# Mutating a nanobody against a (2Fe-2S) ferredoxin domain

The target is a (2Fe-2S) ferredoxin domain-containing protein from Bacteroidota.

Target sequence: MGTEKIPIVICLGSSCFSRGNRETLEVIKSYLKTKKIEDKVVFKGQLCTESCNKGPVIWINNQKFEAVTQNNVVSILNQALKSIL

Starting nanobody, numbered sequentially along the chain: QVQLVESGGGLVQAGGSLRLSCAASGYTLIDSVVGWYRQAPGKERELVAGIIVSEGSTYYADSVKGRFTISRDNAKNTVYLQMNSLKPEDTAVYYCAAHPIEDLLLEYWGQGTQVTVSS

Modelled complex:
């Protein structure tokens, strides 16, 4: 646990941004606020170049998740952030 | 220290156009995701349009696609919302917000500008 924060990176490349990750960004922010874990993560964007061929991408704790939607992102967060919930 | 100031709101007849501006000081918008949000009386604030200022990639809510255009002028540190074919349902206070790409949990909000569309 320590003082190290878990990185969450969201792809903001044009395909990811326009096709779901803008909405996913809002869901992630709401999730972190509701779970009161904003101080335990670093949430930043990255301009995607080539990893977006399977739809919107996010990374949590250096693990990549593909085909992310506003409908599945909460399940992904529950699994990937289990250690700080 | 960081300020976002919206301008360009007003009263317009249905079918008309308005151009909103969001000018920033104390922070360079090129490093951010900027969104235009609106809030009508008795309703929750909703995202209307967004832009990644460095690349110009855009997002629009379904309710405004084809009618609204978000754009930027990086030299003026300003983001715009061109609103065409306005409907009474577009009546709201419009806000811009900026989120630094390196820390999306930071939020800088303007104080809002009123848009009223009459029939």
């Amino acid at each position: 646990m320590g003082t190290e924060k878990i990185p969450i990176v969201i792809c903001l490349g044009s395909s990811c941004f326009s096709r779901g990750n803008r909405e996913t960004l809002e869901v992630i922010k709401s999730y972190l606020k509701t779970k009161k874990i904003e101080d335990k993560v670093v949430f930043k964007g990255q301009l995607c170049t080539e990893s977006c061929n399977k739809g919107p991408v996010i990374w949590i704790n250096n693990q990549k998740f593909e085909a992310v939607t506003q409908n599945n992102v909460v399940s992904i967060l529950n699994q990937a952030l289990k250690s700080i919930l | 220290q960081v300020q976002l100031v919206e301008s360009g709101g007003g009263l317009v007849q249905a079918g008309g156009s308005l151009r909103l501006s969001c000018a920033a000081s104390g922070y360079t918008l090129i490093d951010s995701v900027v969104g235009w949000y609106r809030q009508a009386p008795g309703k929750e604030r909703e995202l209307v349009a967004g832009i990644i200022v460095s690349e110009g990639s855009t997002y629009y809510a379904d309710s405004v696609k084809g009618r609204f255009t978000i754009s930027r002028d990086n030299a003026k540190n300003t983001v715009y919302l061109q609103m065409n074919s306005l409907k009474p349902e577009d009546t709201a206070v419009y806000y811009c917000a900026a989120h630094p790409i390196e820390d999306l949990l930071l939020e800088y909000w303007g104080q809002g500008t009123q848009v009223t569309v009459s029939s």

All structures and binding outcomes here are computed predictions, not measurements.

## Step 1

The binder takes glycine in place of Asp31, a CDR1 residue with no stable target contact, and asparagine in place of Ile52, which rests in CDR2 against target Leu12, Phe17 and Leu47. This variant is predicted to bind less tightly than the current lead, the starting design. Gly31 stays unengaged, while Asn52 trades nonpolar packing for a hydrogen bond to the Leu12 backbone, probably a poor exchange on an oily patch. Mutations carry forward only when a step improves on the lead, so both are dropped.

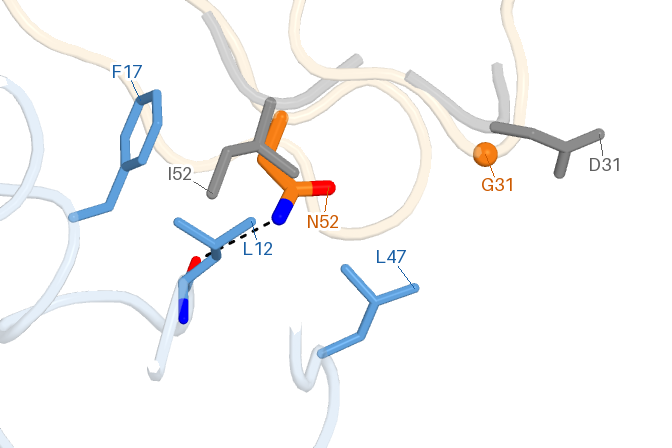
Asparagine in place of Ile52 and glycine in place of Asp31, with old side chains gray, new ones orange and target Leu12, Phe17 and Leu47 blue. Each close-up shows one of several predicted models, with close polar atoms joined by dashes; only those that persist from model to model count as bonds in the text.

## Step 2

The binder gets glycine in place of Val33, which touches target Phe17 from CDR1, and tyrosine in place of Ser57, which meets target Ser14 from CDR2. Against the current lead, the prediction is worse. Gly33 loses contact, Tyr57 turns to target Leu47, and the binder's framework Tyr37 gives up hydrogen bonds to target Arg22 and Glu26. Either mutation could be shifting the binder.

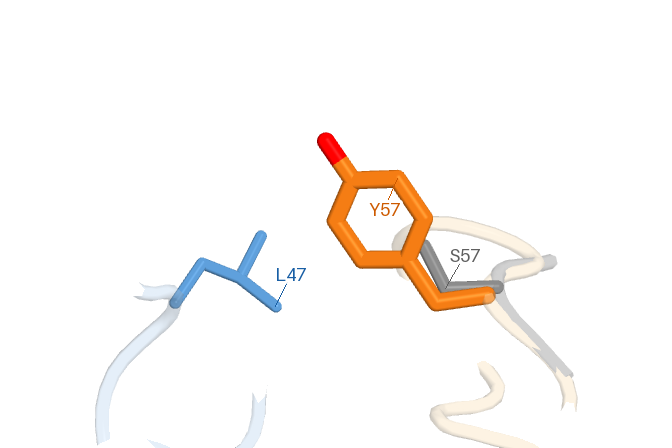
Tyrosine in place of Ser57 near target Leu47, with the old binder overlaid on the new pose.

## Step 3

CDR3 receives serine in place of Ile101 and tryptophan in place of Leu104. The old residues form backbone hydrogen bonds with target strand residues Gly45 and Phe43, respectively, and Leu104 also nestles against target Leu25, Phe43 and Lys44. These mutations strongly disfavor predicted binding, and no reliable complex emerges. Tryptophan may be too bulky here, and serine offers little nonpolar surface.

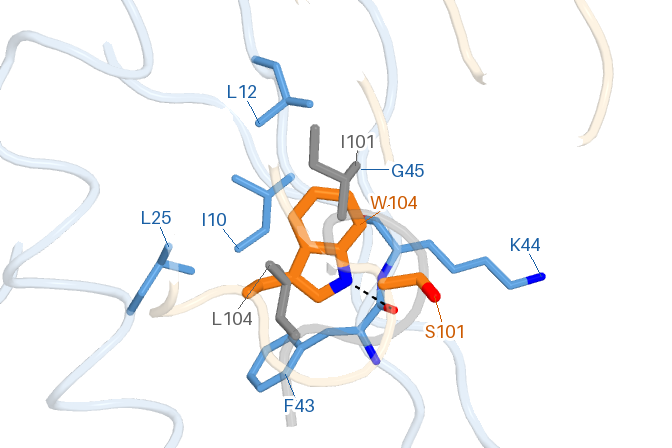
Tryptophan in place of Leu104 and serine in place of Ile101, with target Leu25, Phe43 and Gly45.

## Step 4

The binder tries tyrosine in place of Leu104 and isoleucine in place of Tyr59, a CDR2 residue lying against target Phe17, Arg22 and Glu23 and hydrogen-bonded to Glu23. The predicted effect on binding is strongly negative, and the pose is uncertain. Isoleucine cannot make that side-chain bond, and a ring may crowd Leu104's site.

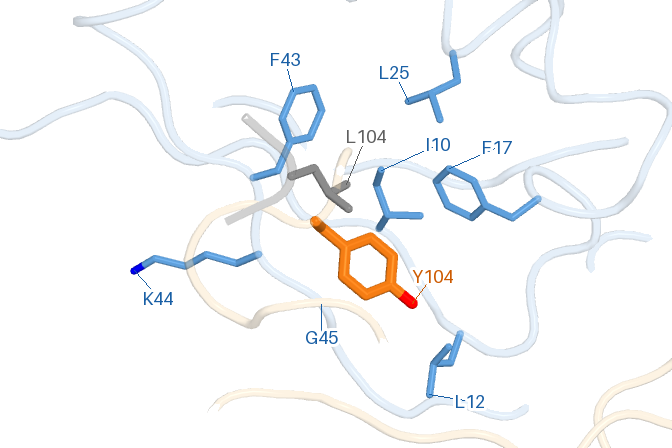
Tyrosine in place of Leu104 near target Leu25, Phe43 and Lys44.

## Step 5

Arginine goes in place of Ser57, beside target Ser14, and isoleucine in place of Leu104, beside target Phe43. In terms of predicted binding, this is a large step backward, with no trustworthy pose. Isoleucine matches leucine's size but branches nearer the backbone, so shape may matter, although the long, charged arginine could equally be responsible.

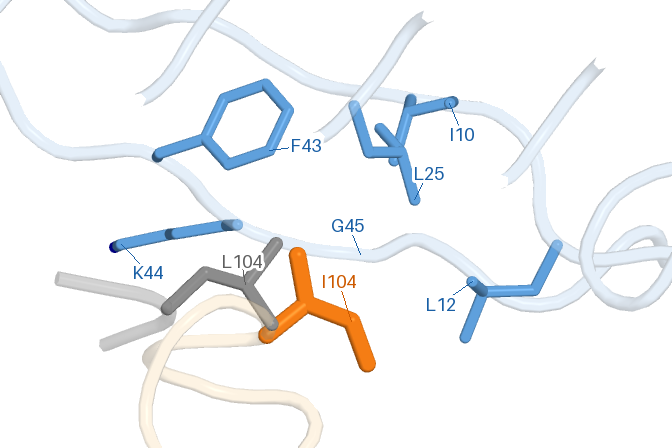
Isoleucine in place of Leu104 near target Leu25, Phe43 and Lys44.

## Step 6

The binder has glutamine in place of Ile52, on the patch around target Phe17, and aspartate in place of Leu105, which reaches from CDR3 to target Leu32, Glu38 and Phe43. The pair appears to impair predicted binding severely, leaving the binder's placement unresolved. Both mutations remove hydrophobic surface, and Asp105 might also repel Glu38.

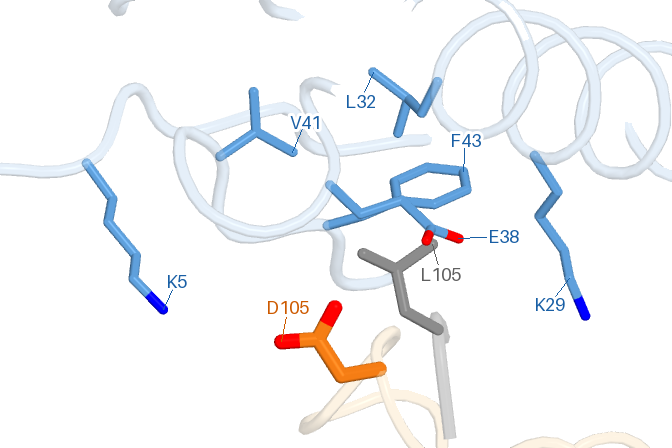
Aspartate in place of Leu105, overlaid on the earlier pose, with target Leu32, Glu38 and Phe43.

## Step 7

Two binder residues touching target Phe17 change: glycine in place of Val33 and valine in place of Ile52. The variant is expected to bind less tightly than the current lead. Gly33 makes no lasting contact, and Val52 only grazes target Leu12, Gly13 and Leu47. Binder Tyr59 gains target Ser18 but loses Arg22 and its bond to Glu23. Shrinking both residues may leave Phe17 poorly covered.

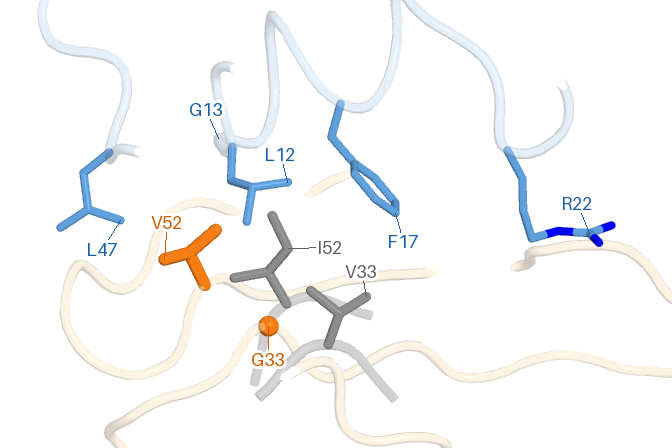
Valine in place of Ile52 and glycine in place of Val33, with target Leu12, Phe17 and Leu47.

## Step 8

CDR3 takes methionine in place of Leu104, against target Leu25 and Phe43, and aspartate in place of Glu107, which forms a salt bridge with target Lys29. The computed result is worse than the current lead's. Met104 keeps leucine's contacts and adds target Leu12 and Gly45, and Asp107 retains the bridge. However, binder Tyr37 loses its bond to target Glu26 and CDR2 loses some packing, so a local fit may come at a cost elsewhere.

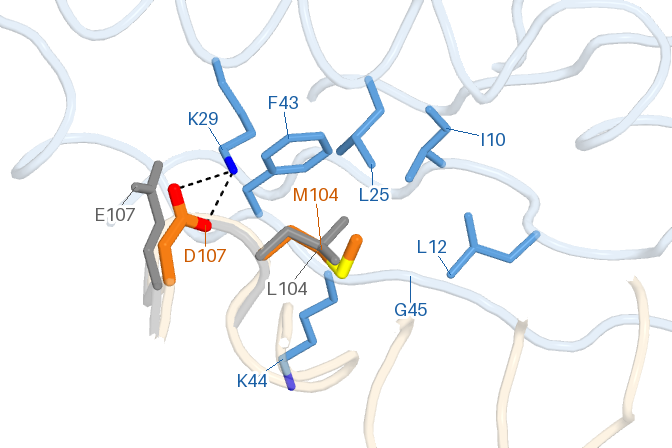
Methionine in place of Leu104 and aspartate in place of Glu107, with target Leu25, Lys29 and Phe43.

## Step 9

The binder receives alanine in place of Thr58, which skims target Phe17 and Ser18 from CDR2, and glycine in place of Leu104, its contact with target Leu25 and Phe43. The mutations heavily disfavor modelled binding, and no dependable pose results. Glycine is the likelier cause, since it would vacate a hydrophobic site and loosen the backbone that pairs with Phe43.

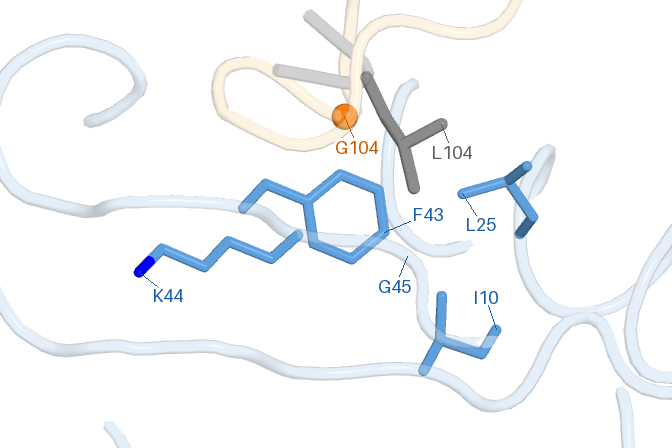
Glycine in place of Leu104 near target Leu25, Phe43 and Lys44.

## Step 10

CDR2 gets tyrosine in place of Gly50, which brushes target Phe17, and tryptophan in place of Glu55, which leans on target Leu47. The predicted effect on binding is negative. The new rings engage those same residues, but binder Val33 loses Phe17 and binder Tyr37 loses its bonds to target Arg22 and Glu26. The extra bulk may push existing contacts apart.

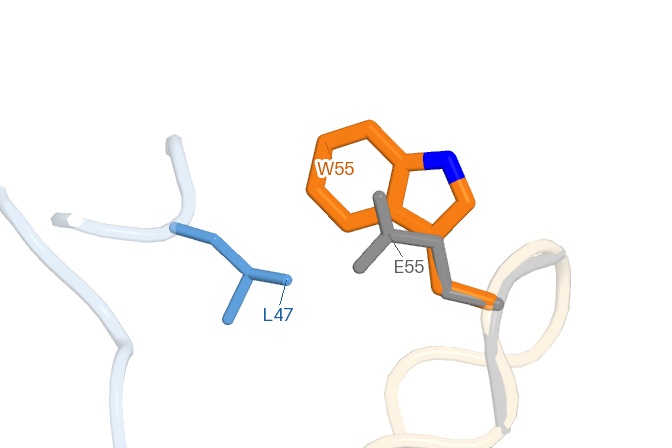
Tryptophan in place of Glu55 near target Leu47, with the old binder overlaid on the new pose.

## Step 11

Tyrosine goes in place of Ser54, a CDR2 residue at the fringe of target Leu47, and methionine in place of Leu104, against target Phe43. For predicted binding, this is a setback. Tyr54 settles against Leu47, Met104 adds target Leu12, and binder Glu55 bonds to the backbone of target Ser14. The same Val33 and Tyr37 contacts vanish as in step 10, which probably outweighs these gains.

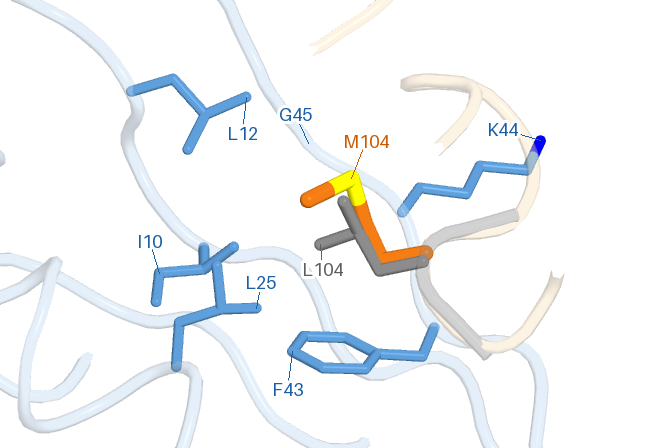
Methionine in place of Leu104 near target Leu12, Leu25 and Phe43.

## Step 12

CDR2 takes leucine in place of Glu55, against target Leu47, and alanine in place of Ser57, against target Ser14. The pair appears to improve predicted binding and carries forward into the current lead. Both positions keep their partners, so the gain may come from putting less polar side chains beside a hydrophobic patch, where they are easier to strip of water.

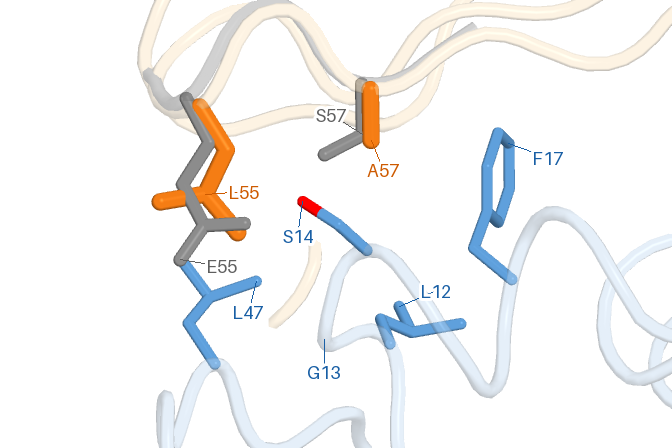
Leucine in place of Glu55 and alanine in place of Ser57, with target Ser14, Phe17 and Leu47.

## Step 13

CDR3 receives tyrosine in place of His99, now only lightly touching target Arg22 and Lys29, and asparagine in place of Asp103, at the edge of target Phe43. This variant is predicted to bind more tightly and becomes the current lead. Tyr99 lies against Lys29, Asn103 remains peripheral, and binder Glu107 adds a salt bridge to target Lys33. The ring plausibly covers the lysine's hydrocarbon stem, though neither mutation is tested alone.

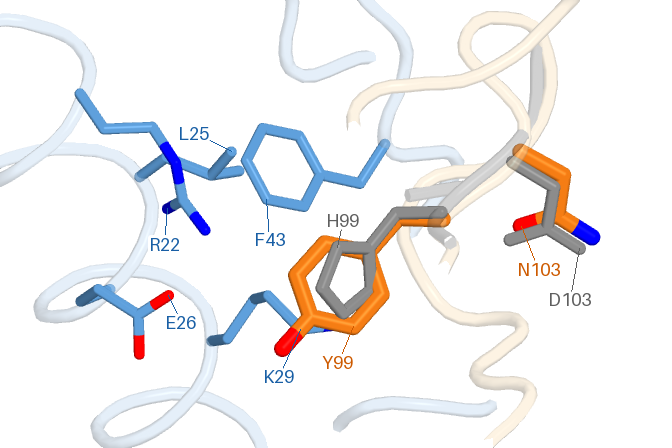
Tyrosine in place of His99 and asparagine in place of Asp103, with target Arg22, Lys29 and Phe43.

## Step 14

The binder tries glutamine in place of Val33 and aspartate in place of Tyr59. Both old residues now touch target Phe17 and Arg22, and Tyr59 bonds to target Glu23. The prediction is worse than for the current lead. Gln33 keeps only Phe17. Asp59 forms a salt bridge with Arg22 but loses Glu23, and binder Tyr37 loses its bond to Arg22. The new charge pair apparently cannot repay those losses.

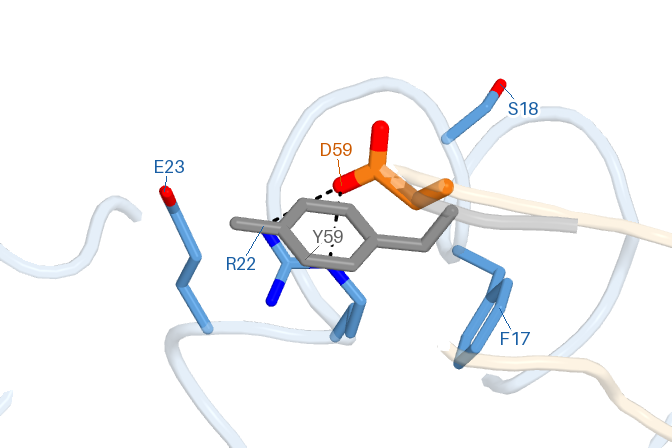
Aspartate in place of Tyr59 near target Phe17, Arg22 and Glu23.

## Step 15

Histidine goes in place of Tyr59, the partner of target Glu23, and tyrosine in place of Leu104, whose backbone now bonds to target Lys29 as well as Phe43. These mutations strongly disfavor predicted binding, and the complex is not reliably modelled. As in step 4, both positions change together, so their effects cannot be separated.

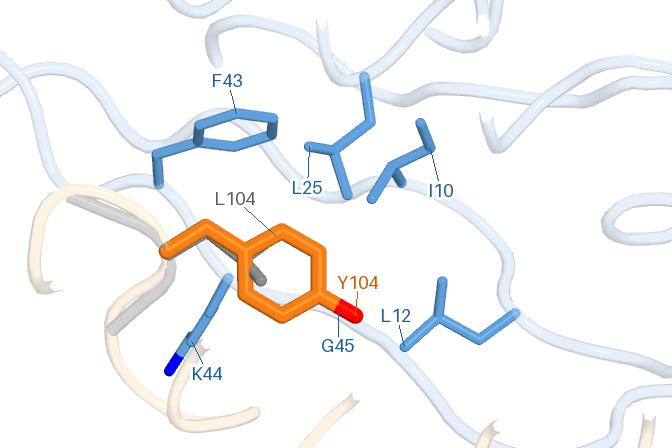
Tyrosine in place of Leu104 near target Leu25, Phe43 and Gly45.

## Step 16

CDR3 has histidine in place of Tyr99, against target Lys29, and glycine in place of Leu104, against target Leu25 and Phe43. The computed effect on binding is sharply negative, with no credible pose. Earlier leads dock with His99, so suspicion falls mainly on the missing leucine side chain.

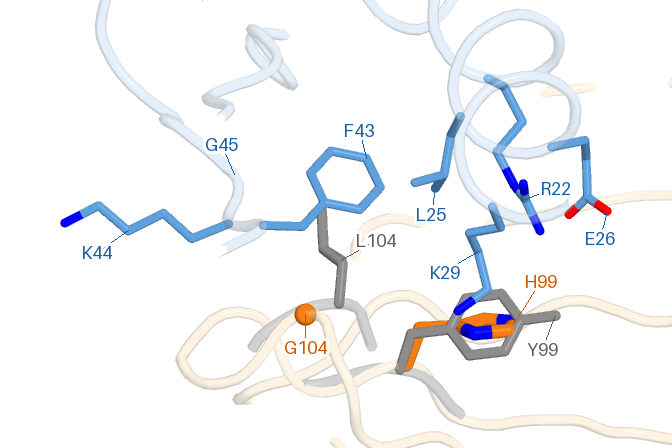
Glycine in place of Leu104 and histidine in place of Tyr99, overlaid on the earlier pose, with target Leu25, Lys29 and Phe43.

## Step 17

CDR3 takes glycine in place of Leu105, which contacts target Glu38 and Phe43, and tyrosine in place of Glu107, which bridges target Lys29 and Lys33. In terms of predicted binding, this is a major retreat, and the pose is doubtful. Removing hydrophobic packing and a complementary charge together probably destabilizes this end of the loop.

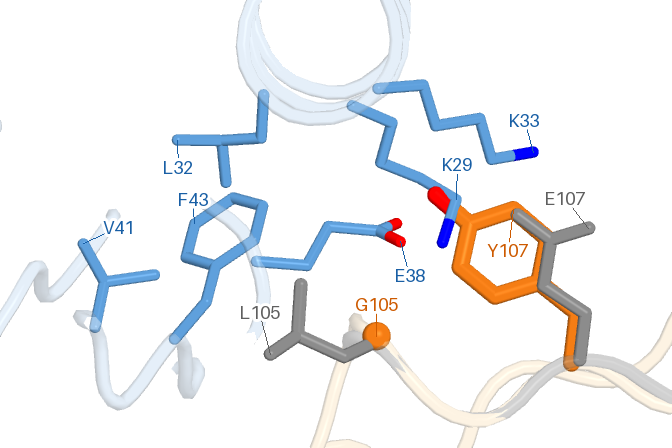
Glycine in place of Leu105 and tyrosine in place of Glu107, overlaid on the earlier pose, with target Lys29, Lys33, Glu38 and Phe43.

## Step 18

The binder gets valine in place of Ile52, against target Leu12, Phe17 and Leu47, and valine in place of Leu106, which grazes target Lys29 from CDR3. The pair appears to improve predicted binding and joins the current lead. Val52 keeps only Phe17, Val106 has no persistent contact, and binder Ile101 gains target Leu12. The contacts do not clearly explain the improvement. Val52 also features in step 7, so retaining Val33 or the intervening mutations may matter.

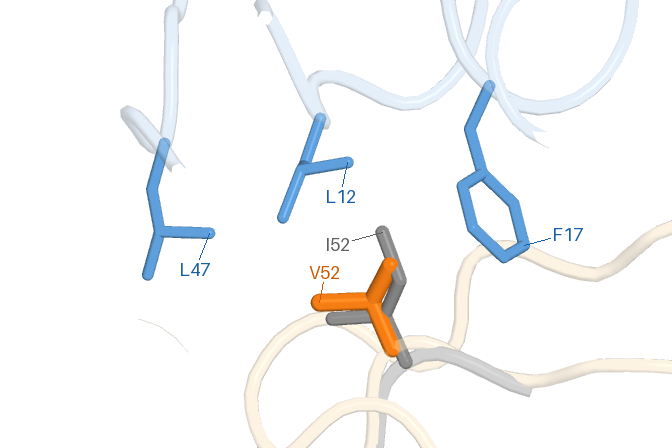
Valine in place of Ile52 near target Leu12, Phe17 and Leu47.

## Step 19

CDR2 receives glycine in place of Val52, against target Phe17, and lysine in place of Thr58, which skims target Phe17 and Ser18. The variant is predicted to bind far less tightly than the current lead. Gly52 hardly reaches Phe17, and Lys58 finds no stable partner. Binder Val33, Tyr37 and Leu55 lose packing with target Arg22, Glu26 and Leu47, respectively, suggesting that a side chain at 52 helps seat this whole face.

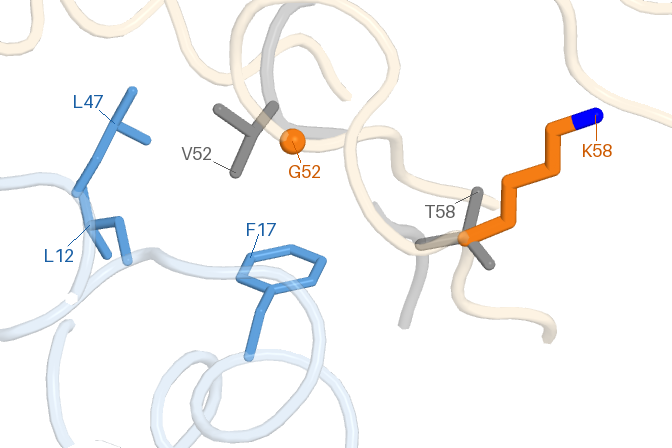
Glycine in place of Val52 and lysine in place of Thr58, with target Leu12, Phe17 and Leu47.

## The resulting design

The best design comes from step 18 and carries Val52, Leu55, Ala57, Tyr99, Asn103 and Val106. Its interface is confidently modelled, and its predicted binding is far better than at the start.

Final sequence: QVQLVESGGGLVQAGGSLRLSCAASGYTLIDSVVGWYRQAPGKERELVAGIVVSLGATYYADSVKGRFTISRDNAKNTVYLQMNSLKPEDTAVYYCAAYPIENLLVEYWGQGTQVTVSS

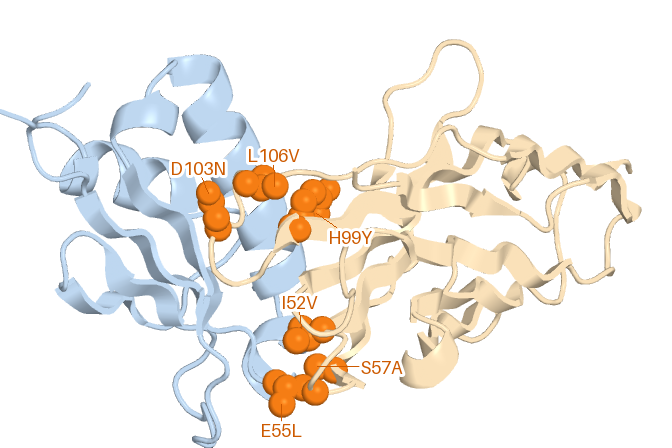
The final complex, with the target pale blue, the binder pale orange and the side chains that differ from the start as orange spheres.

## What this target wants

Mutations come in pairs, so individual preferences are inferred. The predictions favor a CDR3 whose backbone pairs with target Gly45 and Phe43 through Ile101 and Leu104, with Leu105 adding hydrophobic cover. Leucine looks best at 104: methionine variants keep the pose but fare worse, and aromatic, isoleucine and glycine variants lose a reliable pose. Target Lys29 suits tyrosine at binder position 99 and glutamate at 107.

Around target Phe17 and Leu47, the predictions favor modest nonpolar binder residues: Val33, Val52, Leu55 and Ala57. Binder Tyr37 and Tyr59 supply rings and hydrogen bonds to the target helix bearing Arg22, Glu23 and Glu26.

They disfavor glycine or polar residues at binder positions 33, 52 and 105, added aromatic bulk in CDR2, and new contacts gained at the expense of Tyr37's hydrogen bonds.